# Tuning a nanobody against an Araneus ventricosus RNA-directed DNA polymerase

The target is an RNA-directed DNA polymerase from Araneus ventricosus, possibly a single domain of it: MTHVDALSRSPINIFCISFDNILPRLKSAQDSDNEVKAIKELLRISAYEDCCDPNGILYKFVEGKELVVVPDNMQTEIIRNAHERGHTGVKYTEKHLQDYYYIPKLRQKVEKIISNCVHCI

The starting nanobody, numbered sequentially rather than by an antibody scheme: QLQLVESGGGLVQPGGSLRLSCEASGSTSGINSMAWYRQAPGKQRELVAWIADDGTTRYADSVKGRFTISRDNAKNTVYLQMNSLRPEDTAIYYCAAMRFGRFGPERHWGKGTPVTVSS

This is the structural model for those sequences.
């Protein structure tokens, strides 16, 4: 320990990159989105479609998948990050995202973001 | 590293019951939800039951009223109580944990436990 950075030798080094967890940011963005706020308030008094909001995070269940609802102002970032991790085309980027996130018109949005990506052109 | 170990599968008659267990060990912090999936021969793996860390649950329509997911936080264990079992419930049952990190969400899988429902 005295000669070596303790953080660099700890299993916790992998956890250090996980401190940039997107889920708290998604919750904050959801709480700022008027449509998502309206759905969360409806859930206080009744069932609403296939939605629930454990710990204040809105999920939607689609075709047997638990998807986090992505508010408008985070959709581009989430799509871009998925594309840039693998420099993947539209179909592969869409496939990666649709297992985890609910983003309306996902295919169209992925197409737009990839077509405008300077690093891939 | 997160490890998920399922147990409790086996052979059971139609109408019978089984209780599956999934014990999480290793790096268990940061899990936001756990689930049971199943995969029948020749079919895709499908969600059966889901539980969030605050206890909120959801079920596939095909198992509602028959299956119950629950969690024992002190034991880092998730259970699936399966009642009124049918031959179409025959599958390998997988425990899964969902974690959100820097590179987006990850689903971690157990090795699976087989369930066969036949007379």
């Amino acid at each position: 320990m005295t000669h070596v950075d303790a953080l660099s030798r700890s299993p916790i080094n992998i956890f250090c990159i996980s401190f940039d967890n997107i889920l708290p940011r998604l919750k904050s963005a959801q709480d700022s989105d008027n449509e998502v706020k309206a759905i969360k308030e409806l859930l206080r008094i009744s069932a609403y479609e296939d939605c629930c909001d454990p710990n204040g995070i809105l999920y939607k269940f689609v075709e047997g998948k638990e998807l986090v609802v992505v508010p408008d102002n985070m959709q581009t970032e989430i799509i871009r990050n998925a594309h840039e991790r693998g420099h993947t085309g539209v179909k592969y980027t869409e496939k990666h995202l649709q297992d985890y996130y609910y983003i309306p018109k996902l295919r169209q949005k992925v197409e737009k973001i990839i077509s405008n990506c300077v690093h891939c052109i | 590293q997160l490890q998920l170990v399922e147990s409790g599968g086996g052979l059971v008659q139609p109408g019978g019951s089984l209780r599956l267990s999934c014990e999480a060990s290793g790096s268990t912090s940061g899990i936001n939800s756990m689930a049971w999936y199943r995969q029948a021969p020749g079919k895709q793996r499908e969600l059966v039951a889901w539980i969030a860390d605050d206890g909120t649950t959801r079920y596939a329509d095909s198992v509602k009223g028959r299956f119950t997911i629950s969690r024992d936080n002190a034991k880092n264990t998730v259970y699936l109580q399966m009642n009124s079992l049918r031959p179409e419930d025959t599958a390998i049952y997988y425990c899964a944990a969902m974690r959100f990190g820097r590179f987006g969400p990850e689903r971690h899988w157990g090795k699976g436990t087989p369930v066969t429902v036949s007379s």

All structures and binding effects described here are computed, not measured.

## 1. D54→W

What happens when the binder's CDR2 aspartate D54 becomes tryptophan?

Prediction: D54→W ranks far worse than the starting design, which remains the incumbent. The aspartate rests against target P54 and N55 and hydrogen-bonds to the N55 backbone. The mutant cannot be placed reliably, so its contacts are unknown, but a bulky indole is plausibly a poor stand-in for a small hydrogen-bond acceptor.

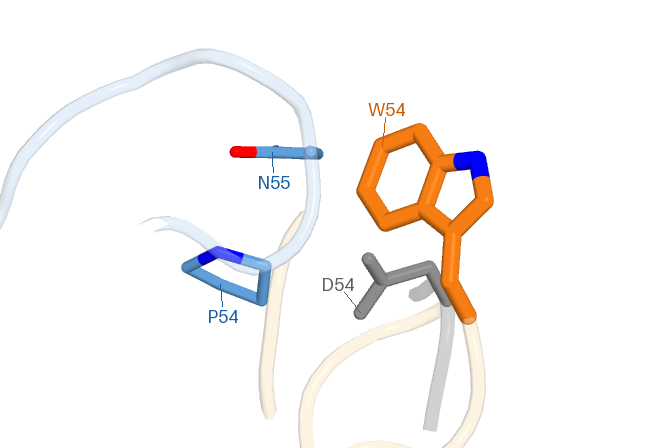
D54→W beside target P54 and N55, with the old side chain gray, the new one orange and target residues blue. In every panel, a dashed line is a polar contact in that particular model; a bond that most other predictions lack is treated as absent in the text.

## 2. W50→L

How does leucine fare in place of the binder's W50 in CDR2?

Prediction: W50→L is predicted to weaken binding and is dropped. Tryptophan spans target C52, P54, F61 and E66, whereas leucine only grazes E66. Two hydrogen bonds appear elsewhere, but binder R107 loses its salt bridge to E66. Leucine is probably too small to cover this patch.

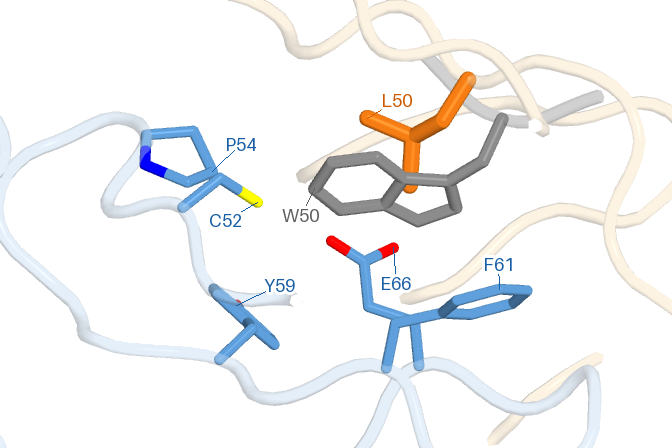
W50→L with target C52, P54, Y59, F61 and E66.

## 3. T57→I

What does isoleucine do in place of the binder's T57 in CDR2?

Prediction: With T57→I, predicted binding is essentially unchanged. Neither side chain makes a lasting contact with the target, and the starting design stays.

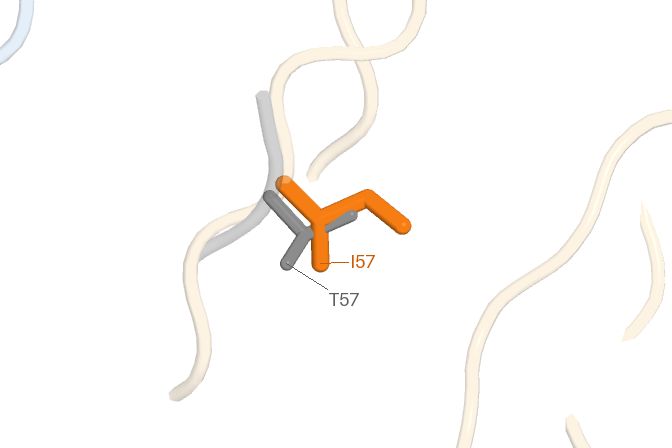
T57→I, with no target residue near enough to draw.

## 4. S33→T

What follows from adding a methyl group to the binder's S33 in CDR1?

Prediction: S33→T is predicted to strengthen binding, and this mutant becomes the incumbent. Serine has no stable contact, while threonine lies against target Y59 and hydrogen-bonds to E66. Its branched side chain may both fill space and orient the hydroxyl.

Other contacts shift too. Binder W50 and R107 gain hydrogen bonds to target E66, and binder G101 pairs its backbone with that of target I22. Binder Y37 and F103 give up hydrogen bonds.

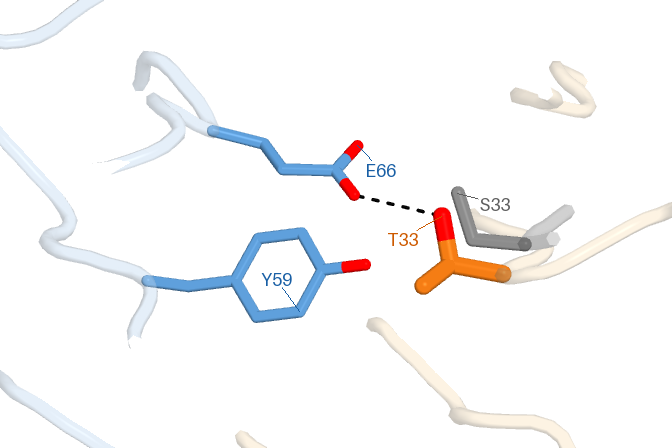
S33→T with target Y59 and E66.

## 5. N32→F

Next door in CDR1, how does phenylalanine compare with the binder's N32?

Prediction: N32→F gives a much poorer predicted binder and is discarded. In the incumbent, asparagine just brushes target L23 and Y59. The new ring settles against Y59, but binder T33 and W50 lose their packing there, and binder F100 leaves target V68. The ring seems to gain its contact at its neighbours' expense.

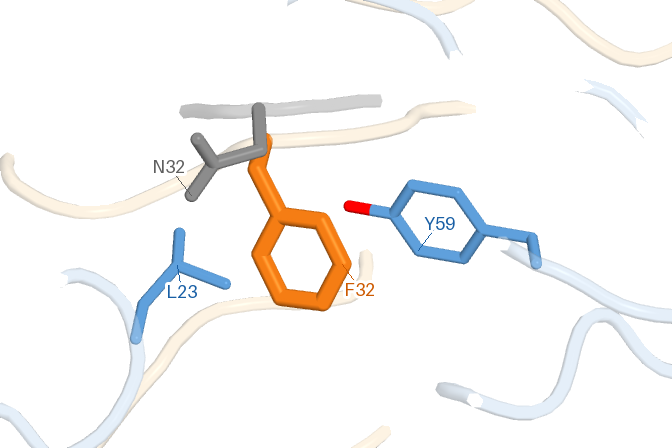
N32→F with target L23 and Y59.

## 6. M98→Y

What if the binder's CDR3 methionine M98 becomes tyrosine?

Prediction: M98→Y is computed to be strongly unfavorable, so M98 stays. Methionine lies against target E66, and the mutant yields no trustworthy arrangement to compare. A rigid ring may not fit where a flexible chain does.

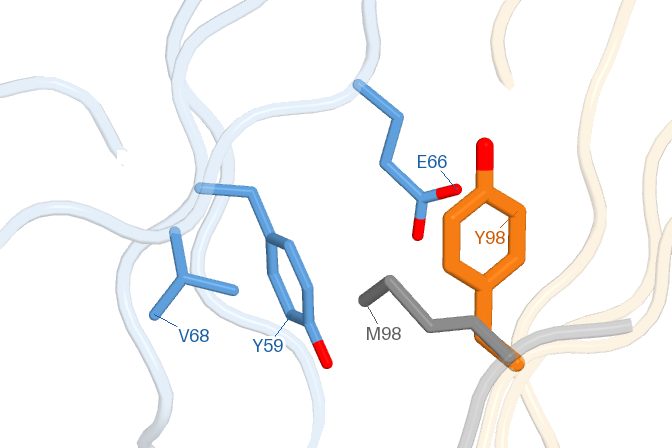
M98→Y overlaid on the earlier design's pose, with target Y59, E66 and V68.

## 7. R58→H

How does the design respond to histidine at the binder's R58 in CDR2?

Prediction: R58→H ranks better and joins T33 in the incumbent. Arginine contacts target D50 and F61, forming a salt bridge with D50. Histidine keeps the F61 contact, gives up the bridge and hydrogen-bonds to the backbone of target E49. A compact ring may suit this spot better than a long charged chain, which is costly to immobilize and strip of water.

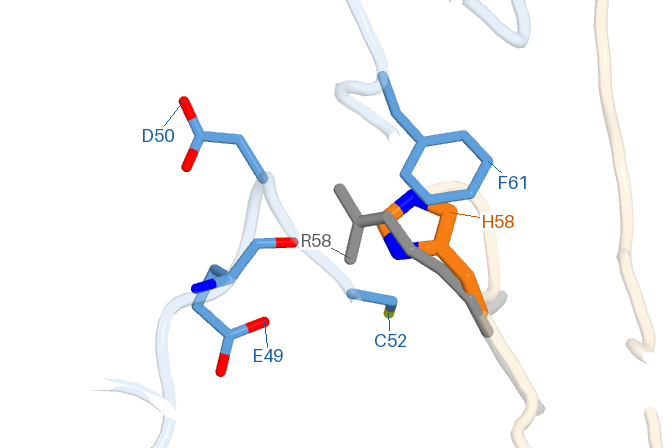
R58→H with target E49, D50, C52 and F61.

## 8. R102→Y

What comes of exchanging another binder arginine, R102 in CDR3, for tyrosine?

Prediction: Predicted binding is sharply reduced by R102→Y, and the incumbent stands. Arginine touches target D20, while tyrosine reaches both D20 and F15. However, binder T33 loses its contacts with target Y59 and E66, and binder W50 loses its hydrogen bond to E66, although binder Y37 gains one. The cost may lie in this rearrangement, or in removing a positive charge beside D20.

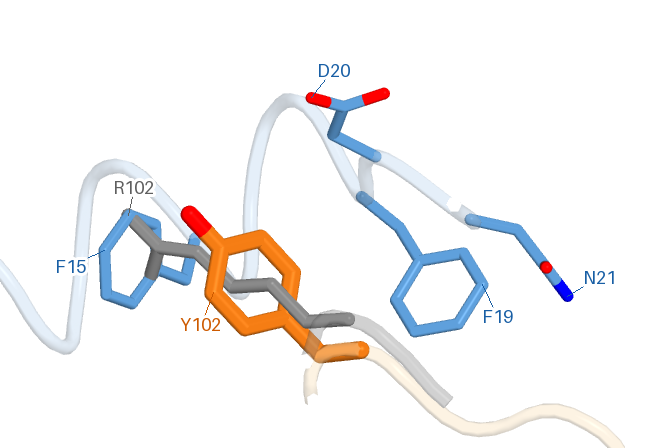
R102→Y with target F15, F19, D20 and N21.

## 9. T57→I

With T33 and H58 in the binder, what does isoleucine do at CDR2 position 57?

Prediction: This time T57→I is computed to be favorable, and it is carried forward. Threonine and isoleucine both merely skim target C52, so the contacts do not explain the gain. The same substitution is neutral in mutant 3, which suggests that its effect depends on the surrounding sequence.

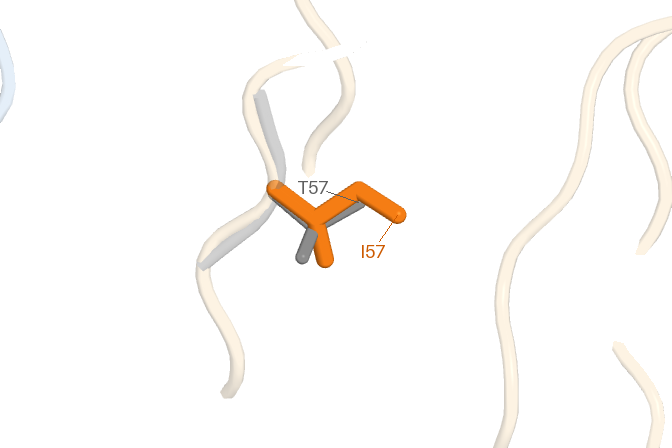
T57→I with the old binder overlaid on the new pose and no target residue near enough to draw.

## 10. T33→S

What happens if the binder's T33 in CDR1 now returns to serine?

Prediction: T33→S ranks far worse, so threonine is retained. Serine still hydrogen-bonds to target E66 but no longer packs against Y59. Binder M98 also parts from Y59, binder F100 from target L26, and binder G101 from target I22. Because the hydroxyl's bond survives, threonine's advantage probably comes from its methyl group.

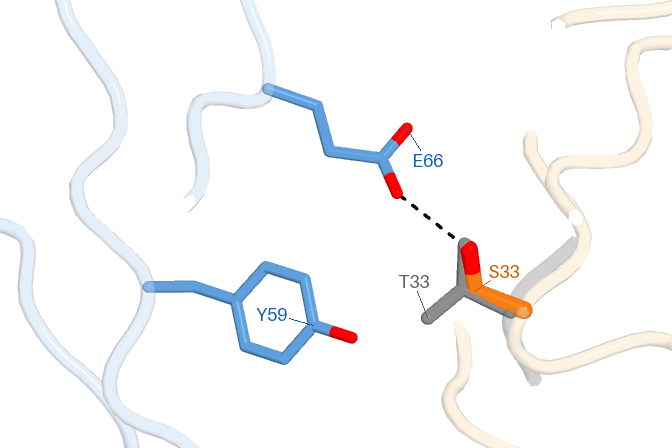
T33→S with target Y59 and E66.

## 11. D54→Y

How does tyrosine serve in place of the binder's D54 in CDR2?

Prediction: D54→Y is predicted to weaken binding greatly and is set aside. Aspartate's contacts with target P54 and N55 vanish, and tyrosine finds no steady partner. Binder D53 also loses its hydrogen bond to N55, and binder T33 and H58 lose packing, suggesting that aspartate helps seat more than its own side chain.

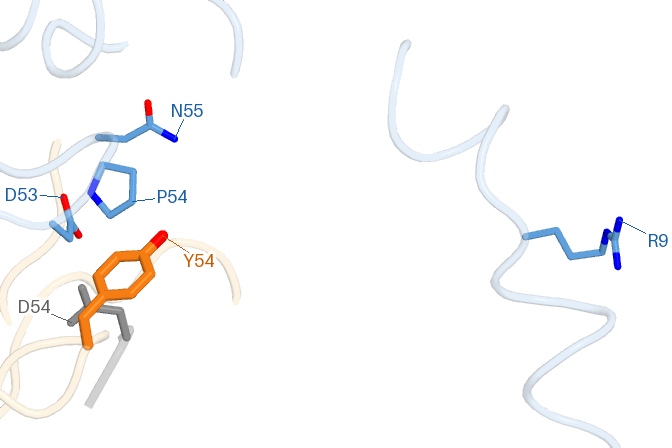
D54→Y with target R9, D53, P54 and N55.

## 12. D54→K

What does reversing the charge at the same binder position do?

Prediction: D54→K makes a far poorer predicted binder, and D54 stays. Lysine keeps neither the packing against target P54 and N55 nor the bond to the N55 backbone. All three replacements tried are larger than aspartate and lack its carboxylate, so size and chemistry cannot be separated as causes.

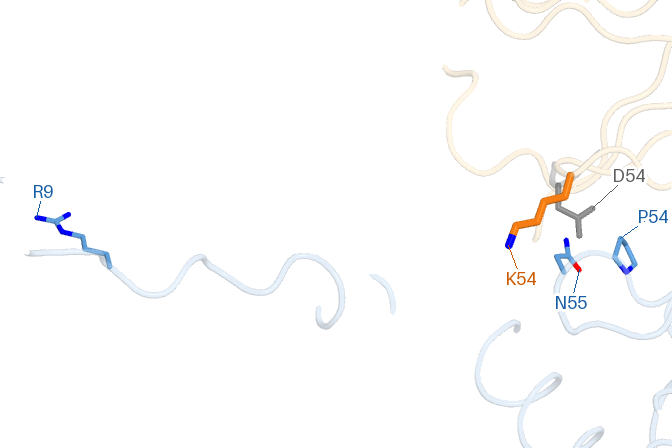
D54→K with target R9, P54 and N55.

## 13. P105→M

What if methionine takes the place of the binder's CDR3 proline P105?

Prediction: P105→M is computed to be highly unfavorable and is not kept. Proline nestles against target Y100 and Y101, while the mutant has no dependable docked position. Proline may both shape the loop and offer a compact surface to the two aromatic rings.

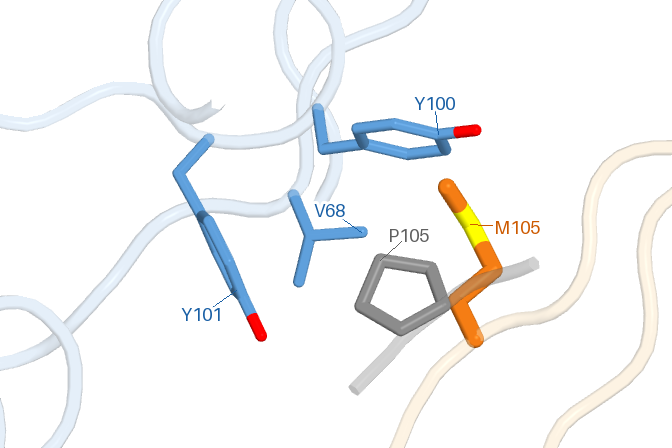
P105→M overlaid on the earlier design's pose, with target V68, Y100 and Y101.

## 14. G101→S

What is the effect of giving the binder's G101 in CDR3 a serine side chain?

Prediction: G101→S ranks about level with the incumbent, which keeps glycine. The hydrogen bond to target I22 runs between backbones and persists with serine, which may explain the tolerance. Binder F100 loses contact with target L26 at no evident cost.

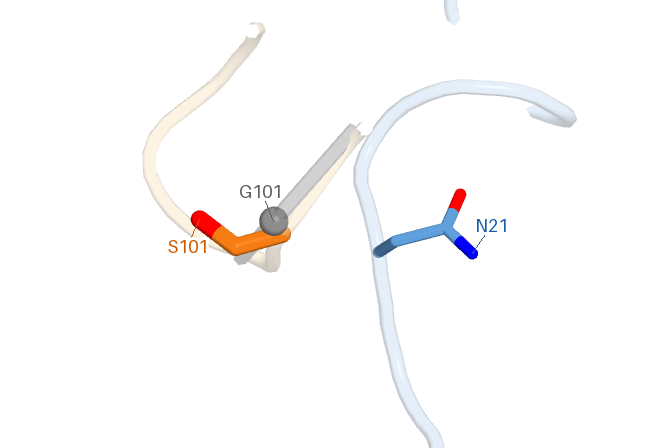
G101→S with target N21.

## 15. W50→Q

How does polar glutamine compare with the binder's W50 in CDR2?

Prediction: With W50→Q, predicted binding is greatly reduced, and tryptophan remains. In the incumbent it covers target C52, P54, Y59, F61 and E66 and hydrogen-bonds to E66. The mutant's placement is too uncertain to read. As neither leucine nor glutamine matches tryptophan, the broad ring probably matters more than hydrophobicity or hydrogen bonding alone.

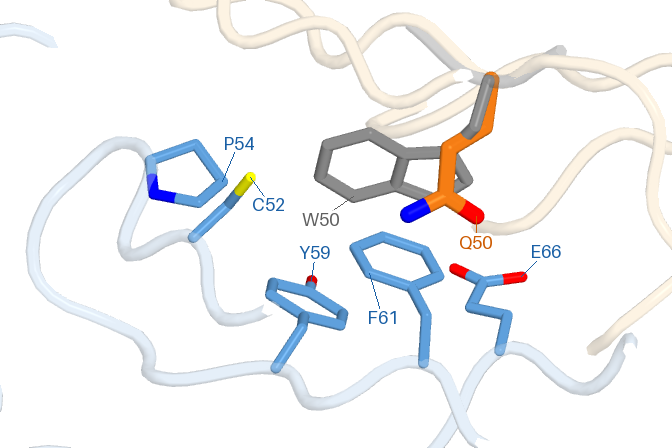
W50→Q overlaid on the earlier design's pose, with target C52, P54, Y59, F61 and E66.

## 16. F103→Y

What does adding a hydroxyl to the binder's F103 in CDR3 do?

Prediction: F103→Y leaves predicted binding about the same, and the incumbent is kept. Either ring leans on target R85, and the hydroxyl adds no contact.

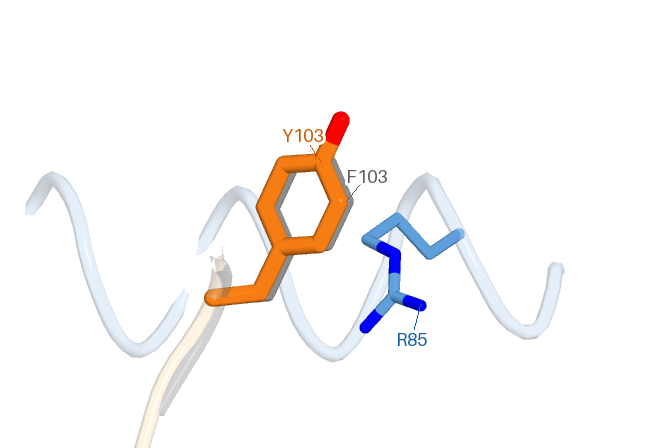
F103→Y with target R85.

## What this target wants from a binder

The best design is mutant 9, which carries S33→T, T57→I and R58→H. It ranks far better than the start, and its interface is modelled with confidence.

Final sequence: QLQLVESGGGLVQPGGSLRLSCEASGSTSGINTMAWYRQAPGKQRELVAWIADDGTIHYADSVKGRFTISRDNAKNTVYLQMNSLRPEDTAIYYCAAMRFGRFGPERHWGKGTPVTVSS

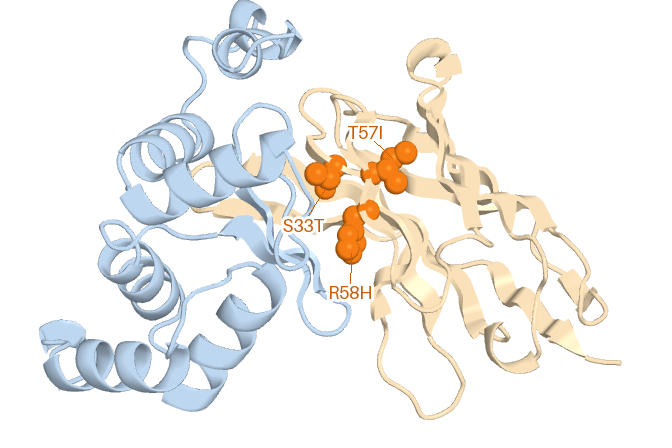
The final complex, with the target pale blue, the binder pale orange and the side chains that differ from the start as orange spheres.

The predictions favor a binder that covers the target's strand residues Y59, F61 and E66. This calls for a broad tryptophan ring at binder position 50 and threonine at 33, both hydrogen-bonded to E66, with flexible methionine at 98. Binder R107 adds a salt bridge to E66, though it is never varied.

In CDR2, they favor a short aspartate at 54 against the target's P54 and N55 loop, and histidine over arginine at 58, where the final model has it resting on target D50 and F61. Isoleucine at 57 helps in the design that already has T33 and H58, for reasons the contacts leave open.

In CDR3, they favor proline at 105 against target Y100 and Y101, and arginine at 102, which forms a salt bridge with target D20 in the final model. Binder F100, also never varied, covers the hydrophobic patch of target I22, L23, L26 and V68. Serine at binder 101 and tyrosine at 103 are tolerated without benefit.

The predictions argue against shrinking binder W50, putting lysine at 54 or methionine at 105, and introducing large aromatic rings at 32, 54, 98 or 102. Even a ring that makes a new contact ranks worse here when the network around target Y59 and E66 loosens with it.